An antibody Fv against an ArsR-type helix-turn-helix protein

An arginine sits on one of this target's helices, a turn away from an aspartate, and offers a positive charge in a largely acidic site. The target is an HTH ArsR-type domain-containing protein from an unclassified Chloroflexota bacterium, and the binder is an antibody Fv. Everything said here about structures and binding comes from computational prediction, with nothing measured.

The target sequence is: MSTDEVIERYRAHADICKVLTDPKRLMVLDALRGGERSVGELAAALGIMLPNASQHLAVLRSAGLVDGRRVGTSVLYRLAEPGIVEACDIIHAIVERRLEARPPIPVASAAAPADPVTTAISEVTAS

The starting design is: VH: EVQLQQSGAELVRPGALVKLSCKASGFTYTKVYIHWVKQRPEQGLEWIGWINRLNGMTIYDPRFRGKASITADTSSNTAYLQLSSLTSEDAAVYYCATGHPYNADLMAYWGQGTTLTVSA VL: DIQMTQSPSSLFASLGGKVTITCKASQDIRSYLAWFQHKPGKGPRLLIHYASKLQPGIPSRFSGSGSGRDYSFSISNLEPEDIATYYCLQYFNGFTFGGGTKLEIK

Computed backbone of the complex, before any changes:
Amino acid sequence: MSTDEVIERYRAHADICKVLTDPKRLMVLDALRGGERSVGELAAALGIMLPNASQHLAVLRSAGLVDGRRVGTSVLYRLAEPGIVEACDIIHAIVERRLEARPPIPVASAAAPADPVTTAISEVTAS
Amino acid sequence: EVQLQQSGAELVRPGALVKLSCKASGFTYTKVYIHWVKQRPEQGLEWIGWINRLNGMTIYDPRFRGKASITADTSSNTAYLQLSSLTSEDAAVYYCATGHPYNADLMAYWGQGTTLTVSA
Amino acid sequence: DIQMTQSPSSLFASLGGKVTITCKASQDIRSYLAWFQHKPGKGPRLLIHYASKLQPGIPSRFSGSGSGRDYSFSISNLEPEDIATYYCLQYFNGFTFGGGTKLEIK
């Protein structure tokens, strides 16, 4: 495989990652885990306007991450690559571990008392 | 050791409404997704829907839209399944489940089930 | 809208033997298929995901295979604890359980 062919494979990978940099597009992918949905259903589920949902779906479809099929006057969207939500779940697990990290408990020797952080208590007690 | 504790058995009349609960405990990270599944002996298992507890987004199988309403209380780590306009077809065991650590679609941890009886 | 046809609906087998259960999907589900064990009074137990990947702690006498529309699940060296109902689940598009297979051991 040539150097150019290797770089092109990494470019294709990077192009998919760029699509995942928008929070609303991540939420669209989540909304499709349970089956097909119309653009109207997605817009309602996400609390956004129809044109905005359509723009996100167009980007996802162009990247090959969702498919649409026409049913009457509507298009139903589904995940084209269900593995993408598995990748997102791994990233989400990383995010959740970081959000569960406790802020440092202030050293009280020279400062006014601060409220204890509930997260630190949870980590000490192991749930 | 993720544990899902479901509310106790329910006996209700046709046309009534019931709210079942599922409390998660045991693991340090909170599972975002809670699934609900219906089990009737002759019909097997049926997926009802799930909730993303971070943003409250719900997804239902089309057969349960209008029948089921899924909600969650993040402060108590509890998800709820509300069933309305009950009929004999709603009599079943209802399970909650949460996802596998690396795939939310895999129902890896299950509650013990809640039996719902609908008497005329 | 994906249909799952699970066969057989019930089975009798001998201890130490082997059984095979099949699931057929109405369309290609690209190996997004799980197998569950369900015993009365308990929630289902996930055994296998992605057609063939054993969950941690599940004995290797449980196995899964298949691709496309056609999937198989086998239990070898049957033990009394294997008495249960077994279900497949497709999770490619939506969630659809198979009809279940009740296993009896004599």
């Amino acid at each position: 495989m040539s150097t150019d062919e290797v770089i092109e494979r990494y470019r294709a990978h990077a192009d998919i990652c760029k699509v995942l940099t928008d929070p609303k597009r991540l939420m669209v992918l989540d909304a499709l885990r349970g089956g097909e949905r119309s653009v109207g259903e997605l817009a309602a589920a996400l609390g956004i306007m129809l044109p905005n949902a359509s723009q996100h779906l167009a980007v996802l479809r162009s990247a090959g991450l969702v498919d649409g099929r026409r049913v009457g006057t509507s298009v139903l969207y589904r995940l084209a690559e269900p593995g993408i939500v598995e990748a997102c779940d791994i990233i989400h697990a990383i995010v959740e571990r970081r959000l569960e990290a406790r802020p440092p408990i202030p050293v009280a020797s020279a400062a006014a008392p601060a409220d204890p952080v509930t997260t630190a208590i949870s980590e000490v007690t192991a749930s | 050791e993720v544990q899902l504790q479901q509310s106790g058995a329910e006996l209700v009349r046709p046309g009534a409404l019931v709210k079942l609960s599922c409390k998660a405990s045991g693991f340090t990270y909170t599972k975002v997704y809670i699934h609900w599944v219906k089990q009737r002996p002759e019909q097997g298992l049926e997926w009802i829907g799930w909730i993303n507890r971070l943003n409250g987004m719900t997804i239902y199988d089309p057969r349960f839209r209008g029948k089921a309403s899924i909600t969650a209380d993040t402060s108590s780590n509890t998800a709820y399944l509300q069933l309305s306009s009950l009929t004999s077809e709603d009599a079943a065991v209802y399970y909650c489940a949460t996802g596998h650590p690396y795939n939310a679609d895999l129902m890896a941890y299950w509650g013990q089930g809640t039996t719902l009886t609908v008497s005329a | 809208d994906i249909q799952m046809t699970q066969s057989p609906s019930s089975l009798f087998a001998s201890l130490g033997g082997k059984v095979t259960i099949t699931c057929k999907a109405s369309q290609d589900i690209r190996s997004y298929l799980a197998w569950f064990q369900h015993k009365p009074g308990k929630g289902p137990r996930l055994l296998i995901h992605y057609a063939s990947k054993l969950q941690p702690g599940i004995p290797s006498r449980f196995s899964g295979s298949g691709s496309g529309r056609d999937y198989s699940f086998s239990i070898s060296n049957l033990e009394p604890e294997d008495i249960a109902t077994y279900y497949c689940l497709q999770y490619f598009n939506g969630f659809t359980f198979g009809g279940g297979t009740k296993l009896e051991i004599k």

Residues are numbered sequentially along each chain, without an antibody numbering scheme. Binder residues are marked VH or VL, and each round makes one change to the best design so far.

Q: In the starting design, VH Tyr33 in CDR-H1 lies against the target's Asp30 and Arg33 and hydrogen bonds to Asp30. What does VH Tyr33Arg do?

A: Computed binding stays about level, and the change is left behind. The new arginine forms a salt bridge with target Asp30 but also brings its positive charge close to target Arg33. The attraction and repulsion may roughly cancel.

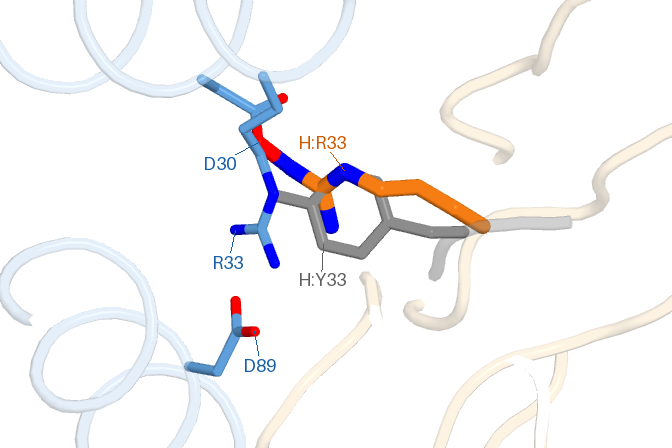
VH Tyr33Arg with target Asp30, Arg33 and Asp89, showing the old side chain in gray, the new one in orange and the target's residues in blue. Dashes in these pictures mark polar contacts in a single prediction; the text counts only contacts that most of the models share.

Q: What happens when the same tyrosine, with its hold on target Asp30 and Arg33, is changed by VH Tyr33Val?

A: Predicted binding is far weaker, so tyrosine stays. The variant has no reliable modelled position on the target, which leaves no contacts to interpret. A short, branched valine probably cannot span the space that the ring fills.

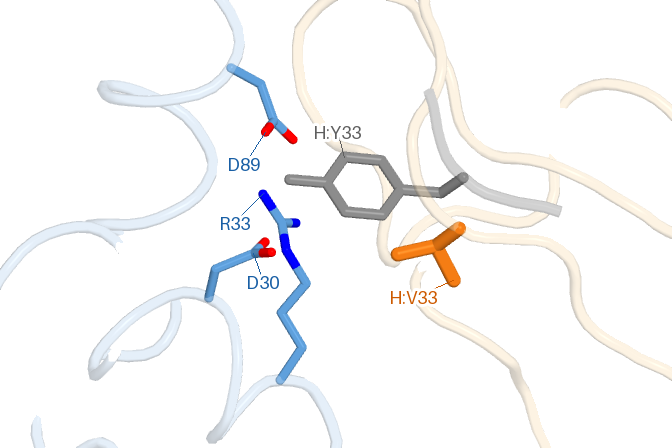
VH Tyr33Val with target Asp30, Arg33 and Asp89.

Q: VH Thr28, also in CDR-H1, only grazes target Glu100. How does VH Thr28Tyr fare?

A: The change is predicted to be harmless, but it offers no clear gain and is not kept. The tyrosine rests against Pro116 and Val117 in the target's tail. That stretch is rich in proline and alanine and may be too flexible to reward the contact.

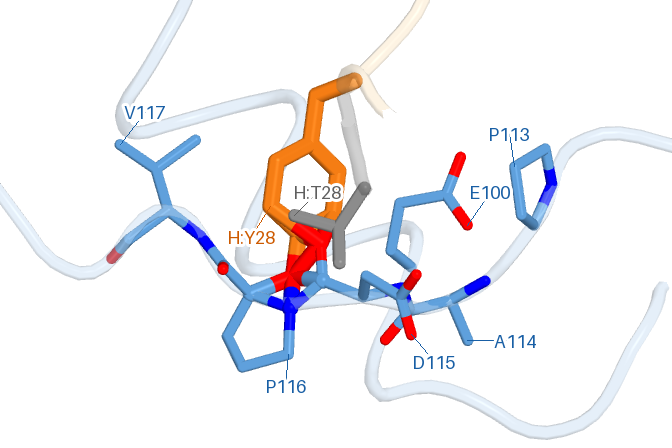
VH Thr28Tyr, with the old binder laid onto the new pose, beside target Glu100 and Pro113 through Val117.

Q: Next door, VH Tyr29 also makes only glancing contact with target Glu100. What comes of VH Tyr29Ala?

A: Computed binding goes down sharply, and the change is dropped. The modelled complex no longer settles into a dependable arrangement. So faint a contact does not explain the loss; perhaps the side chain's bulk supports the shape of CDR-H1.

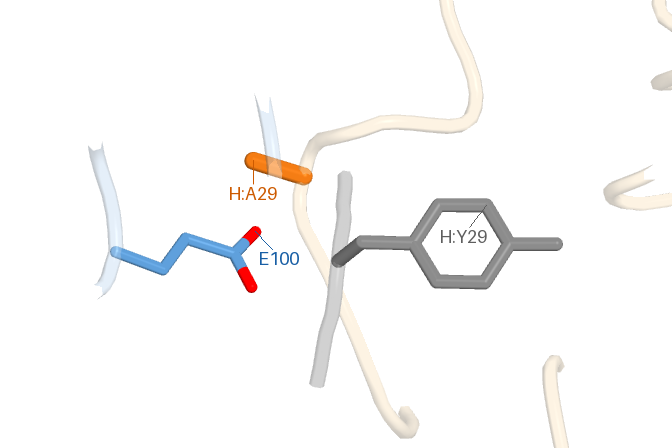
VH Tyr29Ala, with the variant laid onto the earlier design's pose, beside target Glu100.

Q: Back at the tyrosine that covers target Asp30 and Arg33, what is the effect of VH Tyr33Lys?

A: It is expected neither to help nor to hurt, and the starting design remains the best design so far. Like arginine, lysine pairs with target Asp30 while sitting near the like charge of target Arg33. The same trade-off seems to apply.

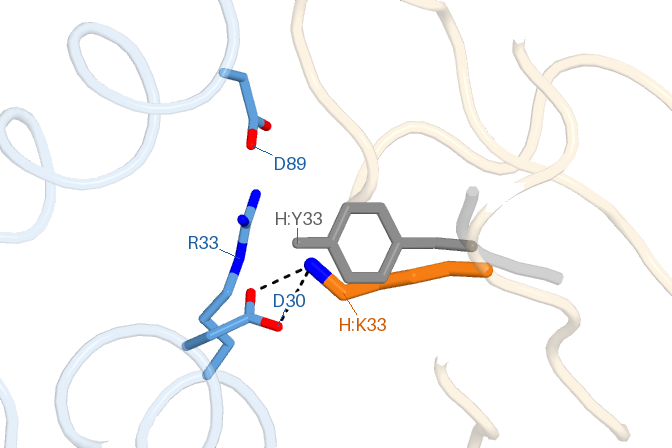
VH Tyr33Lys with target Asp30, Arg33 and Asp89.

Q: VH Tyr33Phe removes the hydroxyl from that tyrosine, which hydrogen bonds to target Asp30. What follows?

A: Predicted binding is stronger, and this becomes the best design so far. The phenylalanine still lies against target Asp30, without the hydrogen bond. The ring appears to be the useful part, and the hydroxyl may cost more to strip of water than its bond repays.

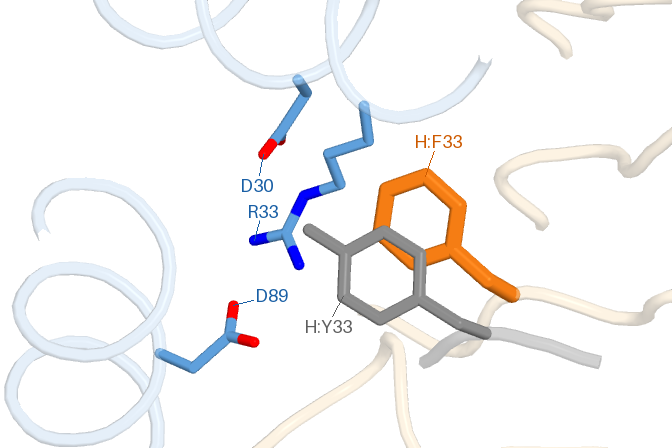
VH Tyr33Phe with target Asp30, Arg33 and Asp89.

Q: In CDR-H3, VH Asn103 leans on Glu86, in a helix of the target. What does VH Asn103Arg do?

A: Computed binding goes up, and the change is carried forward alongside VH Phe33. The arginine keeps the contact with target Glu86 and adds a salt bridge to it, a likely source of the gain on this acidic helix. Elsewhere, VH Phe33 comes to rest against target Arg33, while VH Ile59 loses touch with target Ala31.

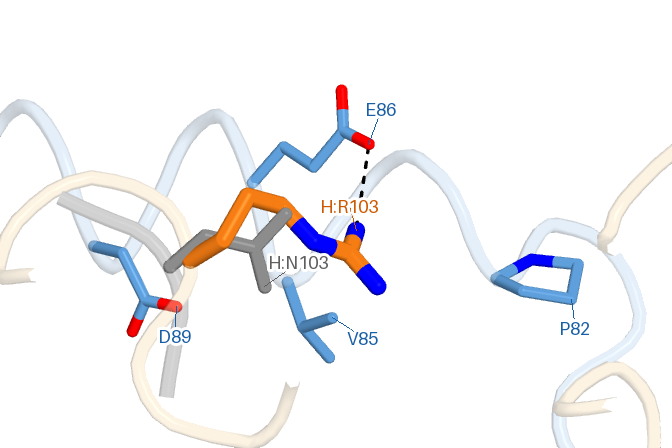
VH Asn103Arg with target Pro82, Val85, Glu86 and Asp89.

Q: In the best design so far, VH Tyr29 sits against target Glu96. How does VH Tyr29Phe compare?

A: Predicted binding is about the same, so tyrosine is retained. The phenylalanine makes no consistent contact with the target. Since losing the Glu96 contact costs so little, this position may matter more for the binder's own structure.

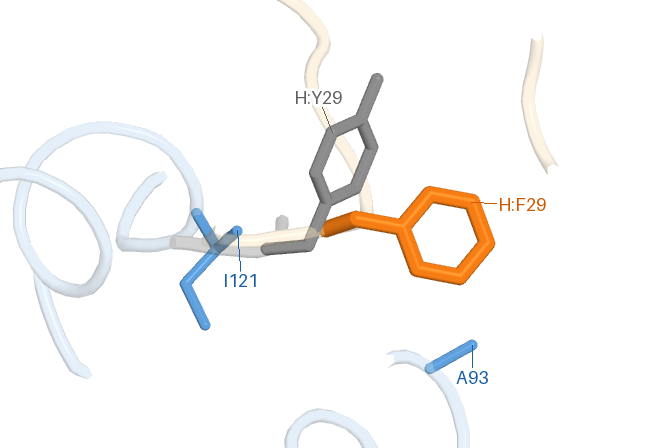
VH Tyr29Phe, with the old binder laid onto the new pose, beside target Ala93 and Ile121.

Q: VH Asn52 in CDR-H2 just brushes target Asp30. What is the result of VH Asn52Leu?

A: The change is predicted to be helpful and joins the best design so far. Leucine also only brushes target Asp30, so its own contacts do not explain the gain. Elsewhere, VH Thr30 gains a hydrogen bond to target His92, and the framework residue VH Trp47 meets target Gly34. The leucine may act indirectly by adjusting how the loops sit.

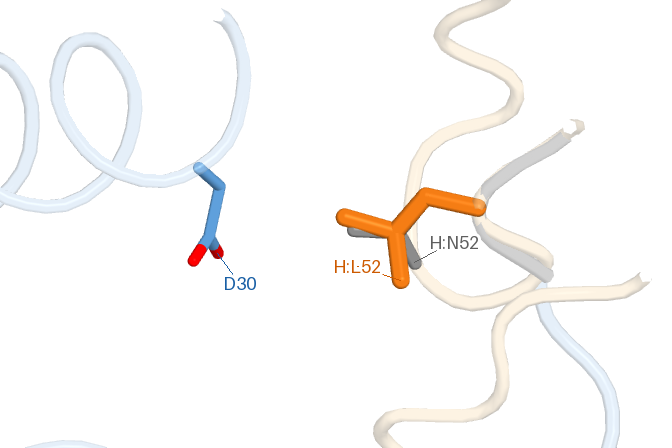
VH Asn52Leu, with the old binder laid onto the new pose, beside target Asp30.

Q: VH Gly56, further along CDR-H2, has no lasting contact with the target. What happens with VH Gly56Asn?

A: Computed binding hardly moves, and glycine stays. The asparagine finds no stable partner either. The binder shifts on the target, bringing VL Asp1 near the like charge of target Glu36, with no evident net effect.

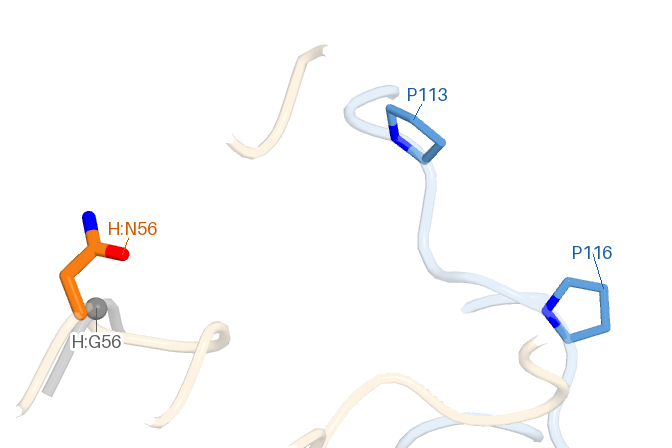
VH Gly56Asn with target Pro113 and Pro116.

Q: And what does VH Gly56Val do at that same non-contacting position?

A: This is predicted to be harmless, though it is not adopted. Valine makes no persistent target contact. Its neighbour VH Met57 gains one with target Leu46, while VH Thr30 loses its hydrogen bond to target His92 and VH Ile59 leaves target Arg37. These shifts may offset one another.

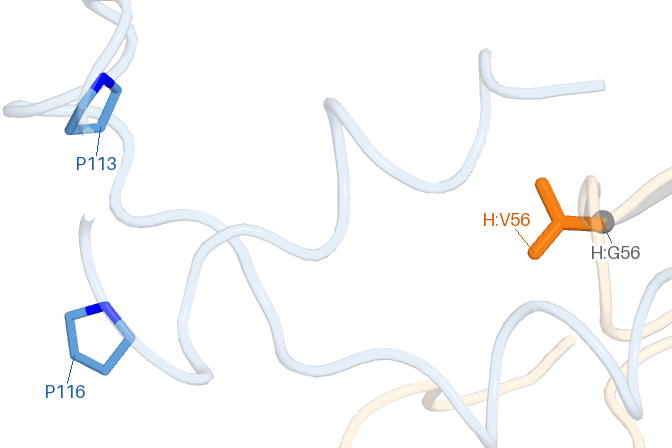
VH Gly56Val with target Pro113 and Pro116.

Q: VH Phe33 now lies across target Asp30 and Arg33. How does VH Phe33Leu fare?

A: The change is expected to hurt, so phenylalanine stays. Leucine loses the contact with target Asp30 and scarcely reaches target Arg33. Taken with the valine result, this suggests that hydrophobicity alone is not enough and that the position needs reach, best supplied by a flat ring.

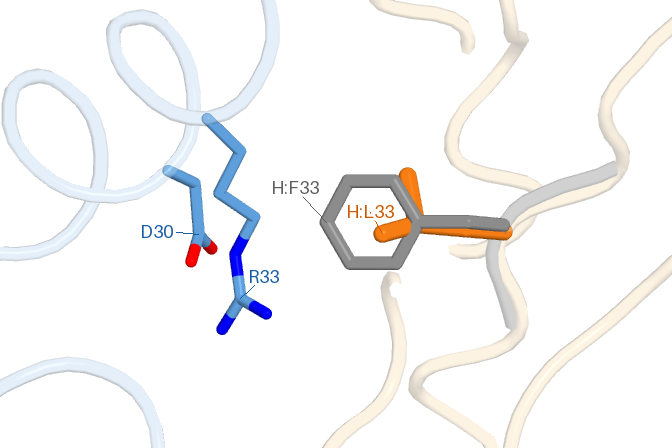
VH Phe33Leu with target Asp30 and Arg33.

Q: VH Tyr29 still rests against target Glu96. What comes of VH Tyr29Val?

A: Predicted binding is essentially unchanged, and the change is not kept. Valine nestles against target Ala93, Glu96 and Arg97. A ring therefore seems unnecessary here. Valine may supply enough bulk where alanine does not, although the alanine change is made in an earlier design.

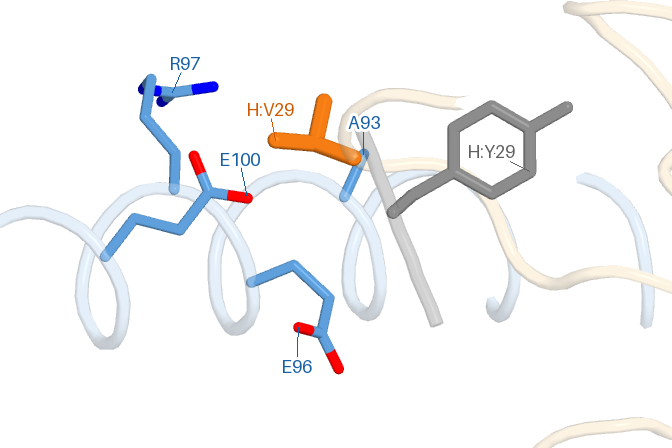
VH Tyr29Val with target Ala93, Glu96, Arg97 and Glu100.

Q: VH Gly56 continues to lack a regular partner on the target. What does VH Gly56Ile do?

A: Computed binding holds steady, and glycine is kept. Isoleucine does not engage the target consistently. VH Met57 again reaches target Leu46, while VH Tyr29 parts from target Glu96 and VH Ile59 from target Arg37. Position 56 seems tolerant because none of the side chains tried there takes hold of the target.

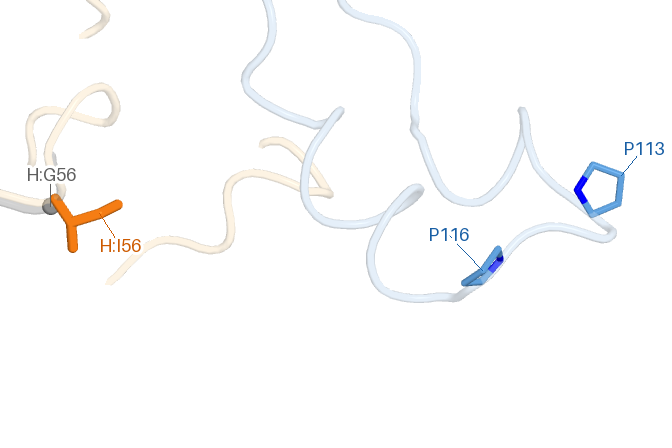
VH Gly56Ile with target Pro113 and Pro116.

The best design overall carries VH Tyr33Phe/Asn52Leu/Asn103Arg. Its predicted binding is far stronger than that of the starting design, and its interface is modelled with confidence.

Its sequence is: VH: EVQLQQSGAELVRPGALVKLSCKASGFTYTKVFIHWVKQRPEQGLEWIGWILRLNGMTIYDPRFRGKASITADTSSNTAYLQLSSLTSEDAAVYYCATGHPYRADLMAYWGQGTTLTVSA VL: DIQMTQSPSSLFASLGGKVTITCKASQDIRSYLAWFQHKPGKGPRLLIHYASKLQPGIPSRFSGSGSGRDYSFSISNLEPEDIATYYCLQYFNGFTFGGGTKLEIK

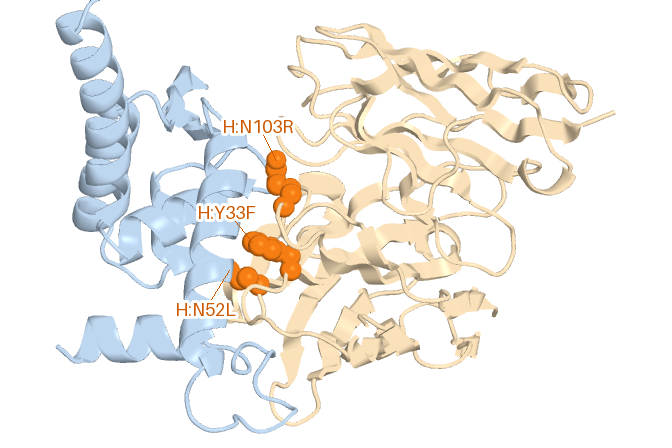
The final complex, with the target in pale blue, the binder in pale orange and the side chains that differ from the start as orange spheres.

The predictions favor a binder that covers the target's Asp30 and Arg33 with a phenylalanine at VH 33 and meets target Glu86 with an arginine at VH 103. They also favor leucine over asparagine at VH 52, for reasons that seem indirect.

Charge pairing carries much of the remaining modelled interface, though these positions are untested. VH Asp105 pairs with target Arg33, VH Lys31 with target Asp30 and Asp89, VH Arg65 with target Glu41, and VL Arg30 with target Glu81. Nonpolar side chains fill in between, with VH Met57 at target Ala31 and Ala45, VH Tyr102 at target Ile90, and VL Tyr32 and Phe92 at target Pro82.

The predictions argue against valine or leucine at VH 33 and against alanine at VH 29, where tyrosine, phenylalanine and valine all serve. They show no advantage in a positive charge at VH 33, so close to target Arg33, or in the larger side chains tried at VH 28 and VH 56.